# How a nanobody meets a Megamonas repeat protein

The starting design is a 119-residue nanobody that sits with its CDR1 and CDR3 loops against helices of its target, a tetratricopeptide repeat-containing protein from Megamonas. All structures and binding outcomes here are computed predictions, not measurements.

Target sequence: MFSFLKNLFGTNNNENSDNENIKKTIDTESLEKEFIQLKEQLSTSNDNNIIEILNKLGEVCTNLNKIDDAISYYEQSLKKQPTLGKASTDLLKLYNIKRKEASLAKDDNLIQFYLEKIDNLMKLNKETMKKSITY

Starting design: DVQLVESGGGLVQAGGSLRLSCAASGFPASLYDMYWGRQAPGKGREWVSGIIVSTHSIYYADSVKGRFTISRDNAKNTLYLQMNNLKPEDTALYYCARERNPFEDDYYWGQGTQVTVSS

Folding the sequences together gives this model.
């Protein structure tokens, strides 16, 4: 997330850069508005809607580059309703982003932390696959 | 290997204080949600306090609020429970716990340290 303040101060150097910065600013403002609306919905939702709201929060937080928050929302979603769908694949991608960042920083404790997260997700996926098997 | 070793329990008179320690090994305590639980004789296990890393928050059971303080020393990799104004009903085996699997209510537990509060 970047350049919103630059657009407000008029520091853009050319028309193409200005257009891309304006698009990114609008997308970010729209995502932040959606995040606030989803948080309100989560606080008032019934059980029927909670999974969908958590998954949308995971997506919005990912697009806002709030990776730790996105991880938390996807973990809550999969705890309530395990699935092999988008929530699981997105969470695996986020864990790997964090593990790669830890590797670049040479933070062995944090690498092990996210490897453990990945292992737990793979175990959940195995159990979910077994339950989906029919005769 | 994950290990949790509690210490600092003992016999204390009502109104007294104890400080429990939970030495963690095999993982950095700063990265994980960690808790104190207790089990009184003839009763089920109950949560007492916790540090929740993802929300940067601390939990206390109503029965211990204002008397107990949870803390962590990252340099020593140790979780603490300062227990003040102890009551006979605080008598229990106290356990340290770490979250194991975020998709389940699954924990690593220590063996516990006994706290006995005499009247």
């Amino acid at each position: 997330m970047f350049s919103f303040l630059k657009n407000l101060f008029g520091t853009n150097n050319n028309e193409n850069s200005d257009n891309e910065n304006i698009k990114k600013t609008i997308d970010t403002e729209s995502l932040e508005k959606e995040f606030i609306q989803l948080k309100e919905q989560l606080s008032t939702s019934n059980d029927n809607n909670i999974i969908e709201i958590l998954n949308k929060l995971g997506e919005v937080c990912t697009n806002l580059n709030k990776i730790d928050d996105a991880i938390s929302y996807y973990e809550q979603s999969l705890k309530k309703q395990p699935t092999l769908g988008k929530a699981s694949t997105d969470l695996l991608k986020l864990y790997n982003i964090k593990r790669k960042e830890a590797s670049l920083a040479k933070d062995d404790n944090l690498i092990q932390f996210y490897l453990e997260k990945i292992d737990n997700l793979m175990k959940l996926n195995k159990e979910t696959m077994k339950k989906s098997i029919t005769y | 290997d994950v290990q949790l070793v509690e210490s600092g329990g003992g016999l204390v008179q009502a109104g007294g204080s104890l400080r429990l320690s939970c030495a963690a090994s095999g993982f950095p305590a700063s990265l994980y949600d960690m808790y104190w639980g207790r089990q009184a004789p003839g009763k089920g296990r109950e949560w007492v306090s916790g540090i929740i890393v993802s929300t940067h928050s601390i939990y206390y059971a109503d029965s211990v609020k204002g008397r107990f303080t949870i803390s962590r020393d990252n340099a020593k990799n140790t979780l603490y429970l300062q227990m003040n104004n102890l009551k006979p009903e605080d008598t229990a085996l106290y356990y340290c716990a770490r979250e194991r699997n975020p998709f389940e209510d699954d924990y690593y537990w220590g063996q516990g340290t006994q706290v006995t509060v005499s009247s």

Numbering is sequential along each chain and follows no antibody scheme. The binder's CDR1 lies against target N109, L110, F113 and E116. CDR3 sets F103 among target leucines and forms salt bridges with target E116 and K79. Each step makes replacements in the parent sequence, the best binder design so far.

## Step 1: P28D/N101L

Binder P28 rests on target N109, and binder N101 on target N120. Is P28D/N101L predicted to bind more strongly or weakly than the parent sequence?

Far more weakly. No reliable pose emerges, and the effects of the two replacements cannot be separated.

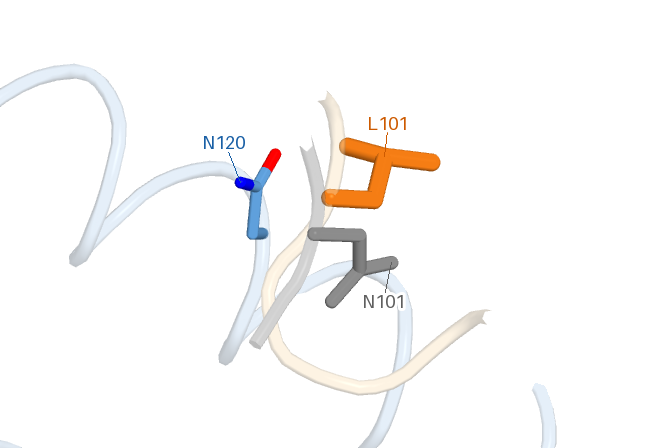
N101L beside target N120, with the old side chain gray, the new one orange and target residues blue. Dashes in these pictures mark polar contacts in a single prediction; the description keeps to bonds found in a majority of the models.

## Step 2: N101D

Only N101, the binder's amide against target N120, changes here. Is predicted binding preserved with N101D?

No, it is greatly reduced, and the binder's placement becomes uncertain. Aspartate is close to asparagine in shape, so the added charge or the lost hydrogen-bond donor probably matters.

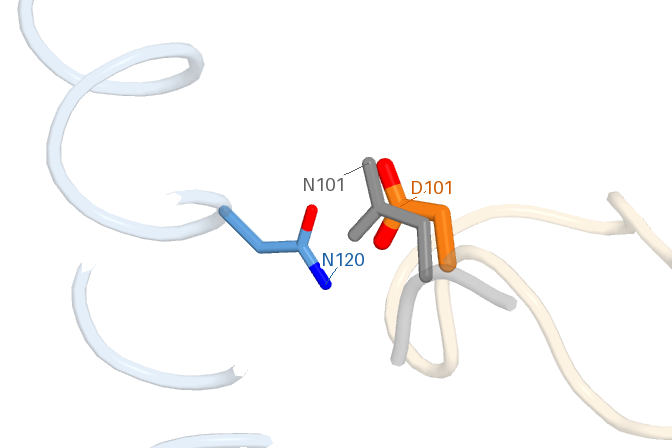
N101D laid onto the parent's pose, beside target N120.

## Step 3: P28H/L31W

Binder P28 and L31 both touch target N109, and L31 also meets target L110 and F113. How should P28H/L31W rank against the parent sequence in predicted binding?

Far below it, with no dependable pose. Larger rings may crowd CDR1's seat, though either replacement could be responsible.

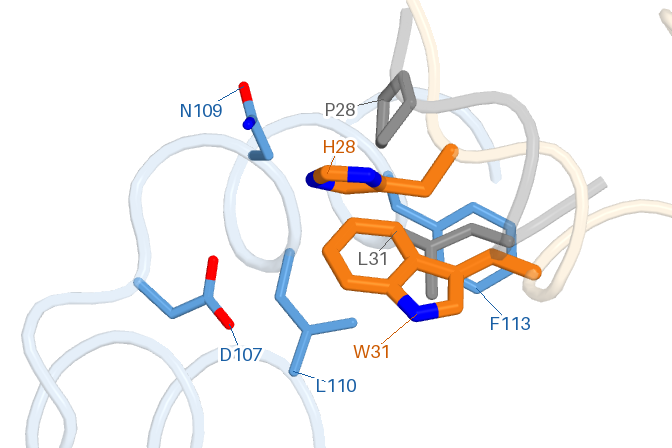
P28H/L31W with target D107, N109, L110 and F113.

## Step 4: N101G/F103H

Binder N101 touches target N120, while binder F103 nestles among target E75, L78, L91, N120, L121 and L124. Would N101G/F103H be expected to lose grip?

Yes, its modelled grip loosens sharply, leaving no trustworthy pose. Polar histidine may suit the leucines poorly, and glycine may slacken the loop.

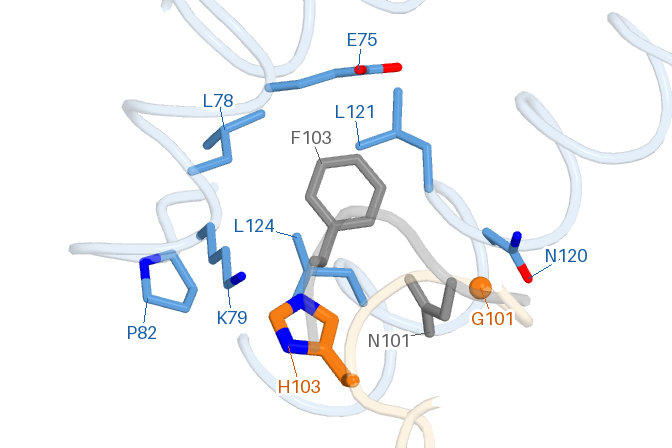
N101G/F103H laid onto the parent's pose, near target E75, L78, N120, L121 and L124.

## Step 5: P102W

Binder P102 leans on target E75. Does P102W favour or disfavour predicted complex formation?

It disfavours it. W102 keeps that contact, reaches target L78, L91, K117 and L124, and hydrogen-bonds to target Y95. But the pose shifts: binder R100 loses its backbone hydrogen bond to target N120, binder F103 leaves target E75 and L78, and binder E104 approaches the like-charged target E127. Tryptophan seems to compete with F103 for space.

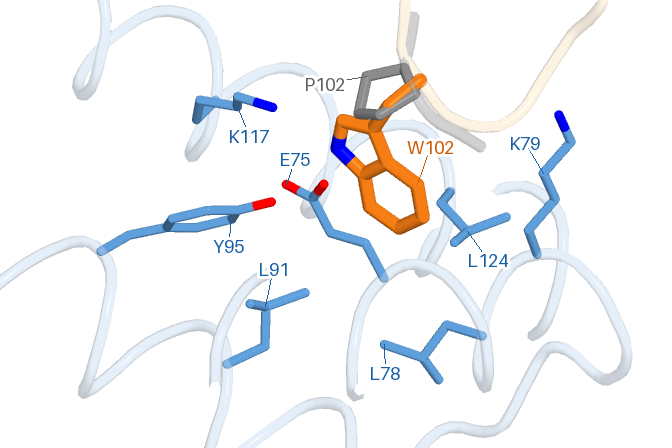
P102W among target E75, L78, L91, Y95, K117 and L124.

## Step 6: Y32D/D105I

Binder Y32 lies against target F113 and hydrogen-bonds to target E116; binder D105 forms a salt bridge with target K79. Is Y32D/D105I a stronger or weaker predicted binder?

Much weaker, and it cannot be placed reliably. Isoleucine cannot form the salt bridge, and aspartate may repel target E116; either could explain the drop.

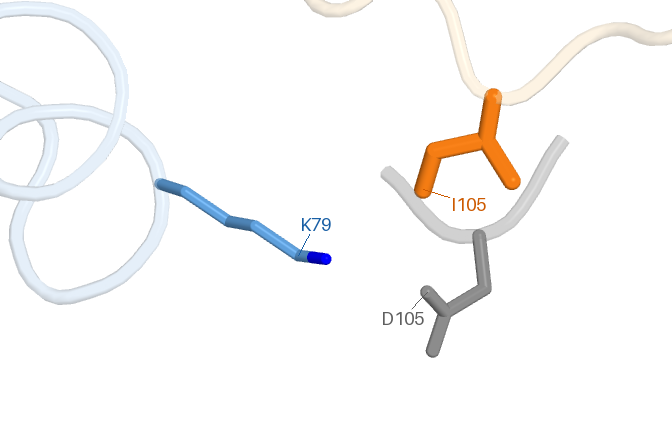
D105I laid onto the parent's pose, beside target K79.

## Step 7: N101Y

An aromatic ring replaces binder N101, which adjoins target N120. Does computed binding survive N101Y?

No, it falls steeply, with no credible pose. Taken with N101D, this suggests that the position is sensitive to both size and chemistry.

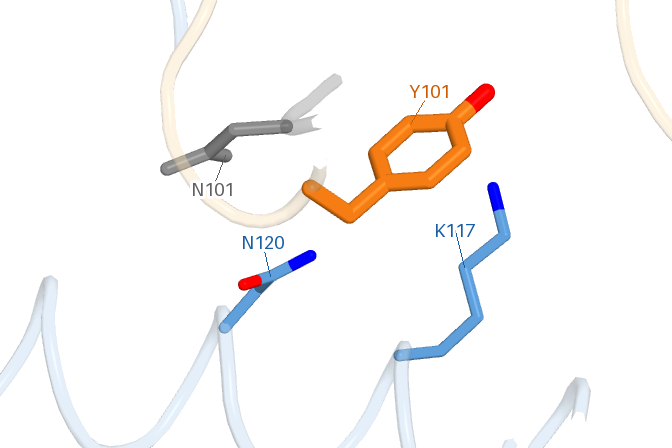
N101Y laid onto the parent's pose, near target K117 and N120.

## Step 8: R100K/E104G

Binder R100 makes a backbone hydrogen bond to target N120, and binder E104 grazes target K79. Where does R100K/E104G rank in predicted binding?

About level with the parent sequence, which stays. Both contacts persist, and binder P102 now touches target N120. A backbone bond plausibly tolerates a similar side chain.

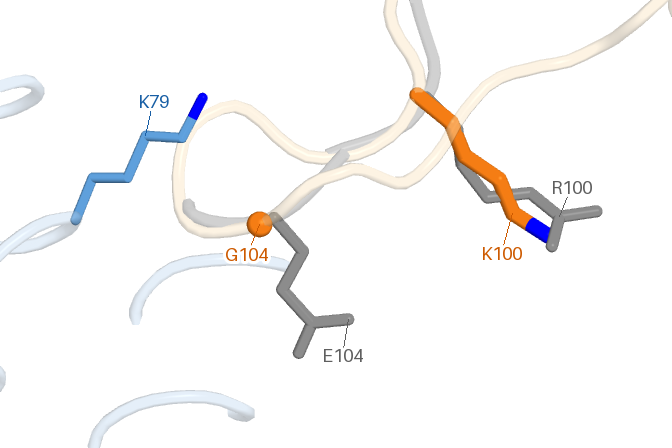
R100K/E104G with target K79.

## Step 9: S54N/P102V

Binder S54, in CDR2, has no lasting target contact, while binder P102 meets target E75. Would S54N/P102V loosen the modelled grip?

No, the predicted grip tightens, and this becomes the parent sequence. The pose shifts, N54 brushes target D68 and S72, and V102 still meets target E75. Valine may let the loop settle without tryptophan's bulk, but neither replacement is tested alone.

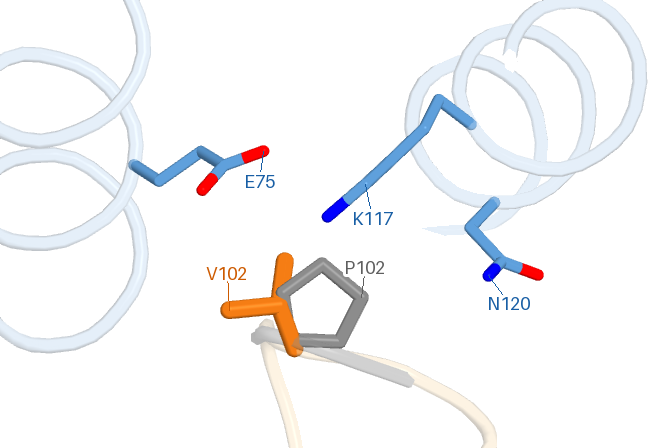
P102V with target E75, K117 and N120.

## Step 10: R100K

Binder R100 still makes its backbone hydrogen bond to target N120. Is modelled complex formation favoured or disfavoured by R100K?

Neither, so arginine stays. The bond survives a shift in pose, and binder E104 gains a salt bridge with target K123, to no evident benefit. Either long, basic side chain seems to serve.

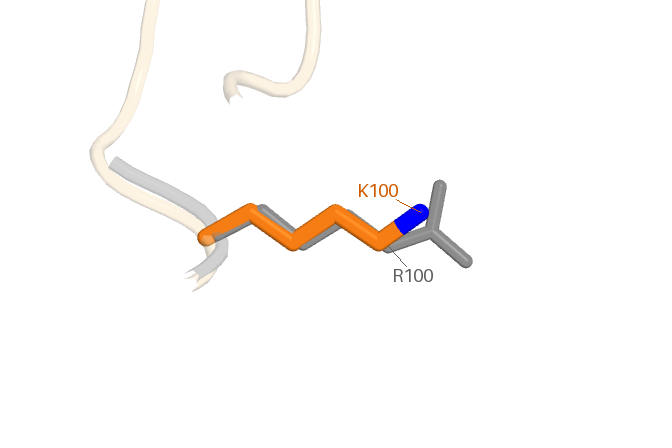
R100K, with the old binder laid onto the new pose and no target residue close enough to draw.

## Step 11: N54T

Binder N54 lightly touches target D68 and S72. Is N54T predicted to be a stronger or weaker binder?

Neither; it is about on par, and asparagine is kept. T54 skims only target S72, suggesting that the touch on target D68 contributes little.

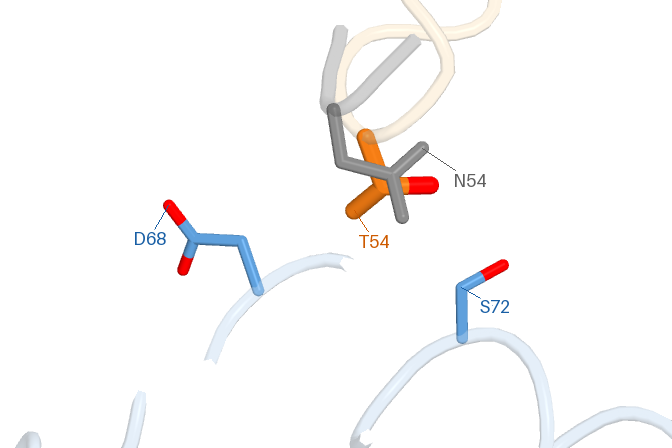
N54T near target D68 and S72.

## Step 12: E104Y

Binder E104 holds no consistent target contact in the parent sequence. Is predicted binding preserved with E104Y?

Preserved and improved, so the replacement is carried forward. Y104 lies against target L124. Since removing the acid in R100K/E104G brings no gain on the starting design, the ring's nonpolar contact is the likelier reason.

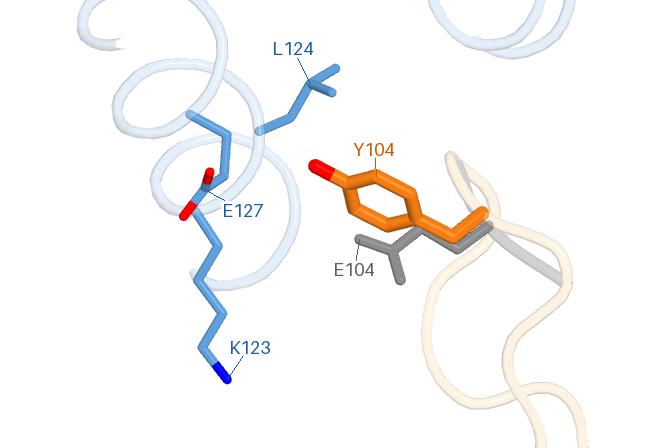
E104Y with target K123, L124 and E127.

## Step 13: N101D/V102N

Binder N101 and V102 rest on target N120 and E75, respectively. How does N101D/V102N rank in computed binding?

Far below the parent sequence, with its pose unresolved. N101D is damaging alone in step 2 and may suffice here, so the effect of V102N remains unknown.

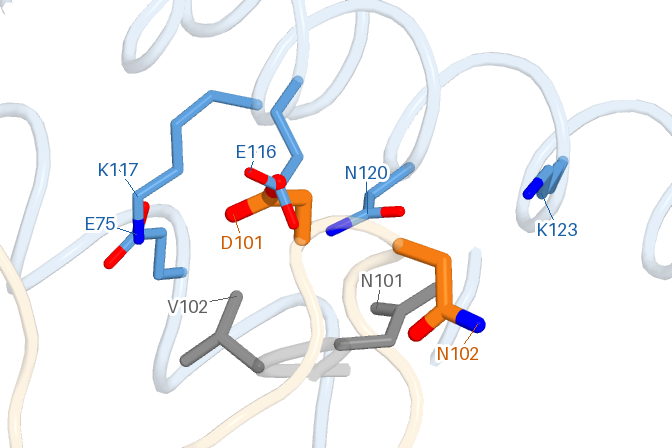
N101D/V102N laid onto the parent's pose, near target E75, E116, K117, N120 and K123.

## Step 14: P28Y/R100L

Binder P28 touches target N109, and binder R100 has its backbone bond to target N120. Would P28Y/R100L be expected to lose grip?

Yes, its predicted grip loosens. Both contacts remain, and Y28 even adds a hydrogen bond to target N109, so the contacts do not explain the decline. Proline's rigidity or arginine's charge may matter.

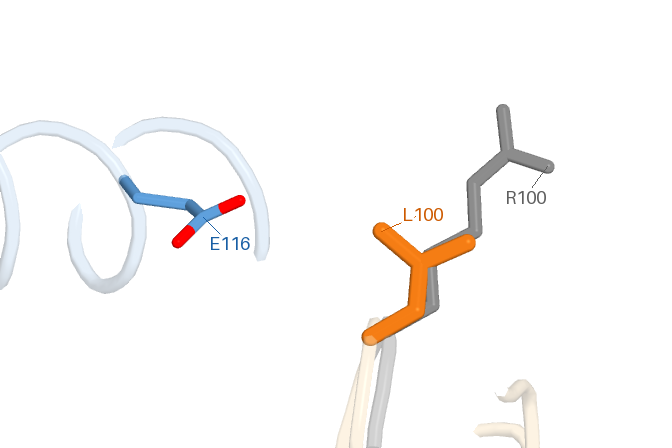
R100L near target E116.

## Step 15: R100K/F103M

Binder R100 bonds to target N120, while binder F103 occupies the leucine-rich patch. Does R100K/F103M favour or disfavour the predicted complex?

It strongly disfavours it. K100 keeps the backbone bond, and binder N101 gains a hydrogen bond to the backbone of target N120. M103 retains target L78, L121 and L124 but loses E75, L91 and N120. Because R100K alone is neutral in step 10, the likely cause is that methionine fills the patch less fully than a ring.

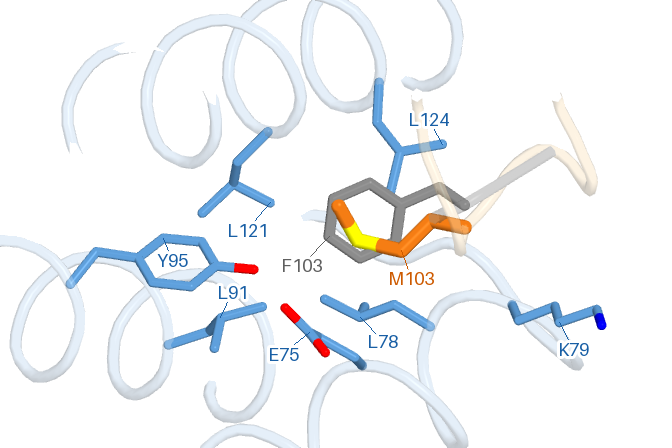
F103M among target E75, L78, L91, L121 and L124.

## Step 16: H56G/D106E

Neither binder H56, in CDR2, nor binder D106, in CDR3, steadily touches the target. Is H56G/D106E a stronger or weaker predicted binder?

Stronger, and it becomes the parent sequence. The new residues also lack steady contacts, leaving the gain unexplained. An indirect effect on loop shape is possible.

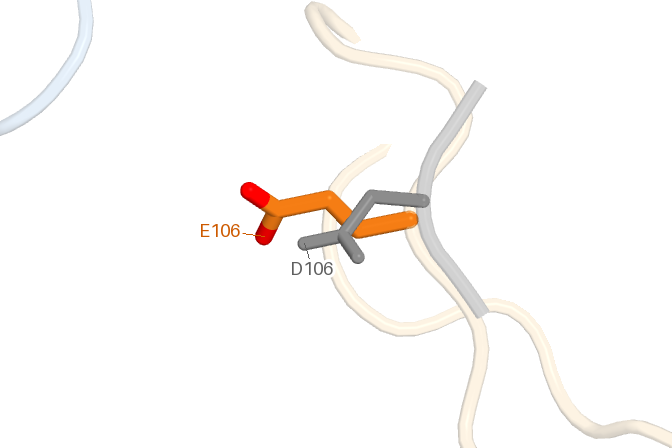
D106E, with no target residue close enough to draw.

## Step 17: R98K/N101S

Binder R98 forms a salt bridge with target E116, and binder N101 touches target N120. Is modelled binding preserved with R98K/N101S?

No, it is greatly reduced, and the parent sequence stays. Both contacts persist, binder Y32 gains packing against target E116, and binder Y104 hydrogen-bonds to target E127. These contacts do not account for the loss. It fits the sensitivity of position 101, although R98K may contribute.

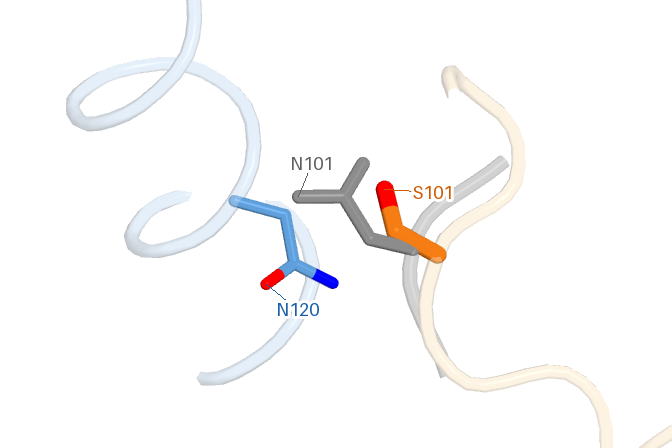
N101S beside target N120.

## What does this target want from a binder?

The best design comes from step 16 and carries S54N/H56G/P102V/E104Y/D106E. Its predicted binding is far better than the starting design's, with moderate confidence in the interface.

Final design: DVQLVESGGGLVQAGGSLRLSCAASGFPASLYDMYWGRQAPGKGREWVSGIIVNTGSIYYADSVKGRFTISRDNAKNTLYLQMNNLKPEDTALYYCARERNVFYDEYYWGQGTQVTVSS

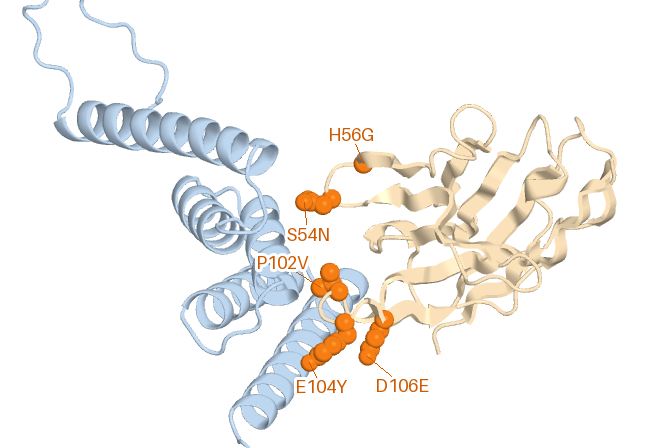
The final complex, with the target pale blue, the binder pale orange and side chains that differ from the start as orange spheres.

The predictions favour a CDR3 with phenylalanine at 103 among the target's leucines, tyrosine at 104 against target L124 and asparagine at 101 against target N120. Compact valine suits binder position 102, and arginine or lysine serves at 100. Around this core, the best design keeps salt bridges from binder R98 and D105 to target E116 and K79, with binder P28, L31 and Y32 along the target surface from N109 to E116. Those binder positions change only in pairs, so their individual importance is less certain.

The predictions argue against aspartate or tyrosine at 101, tryptophan at 102 and giving up F103, and more tentatively against acidic or bulkier residues in CDR1. Extra contacts alone do not ensure better predicted binding, particularly when they displace existing ones.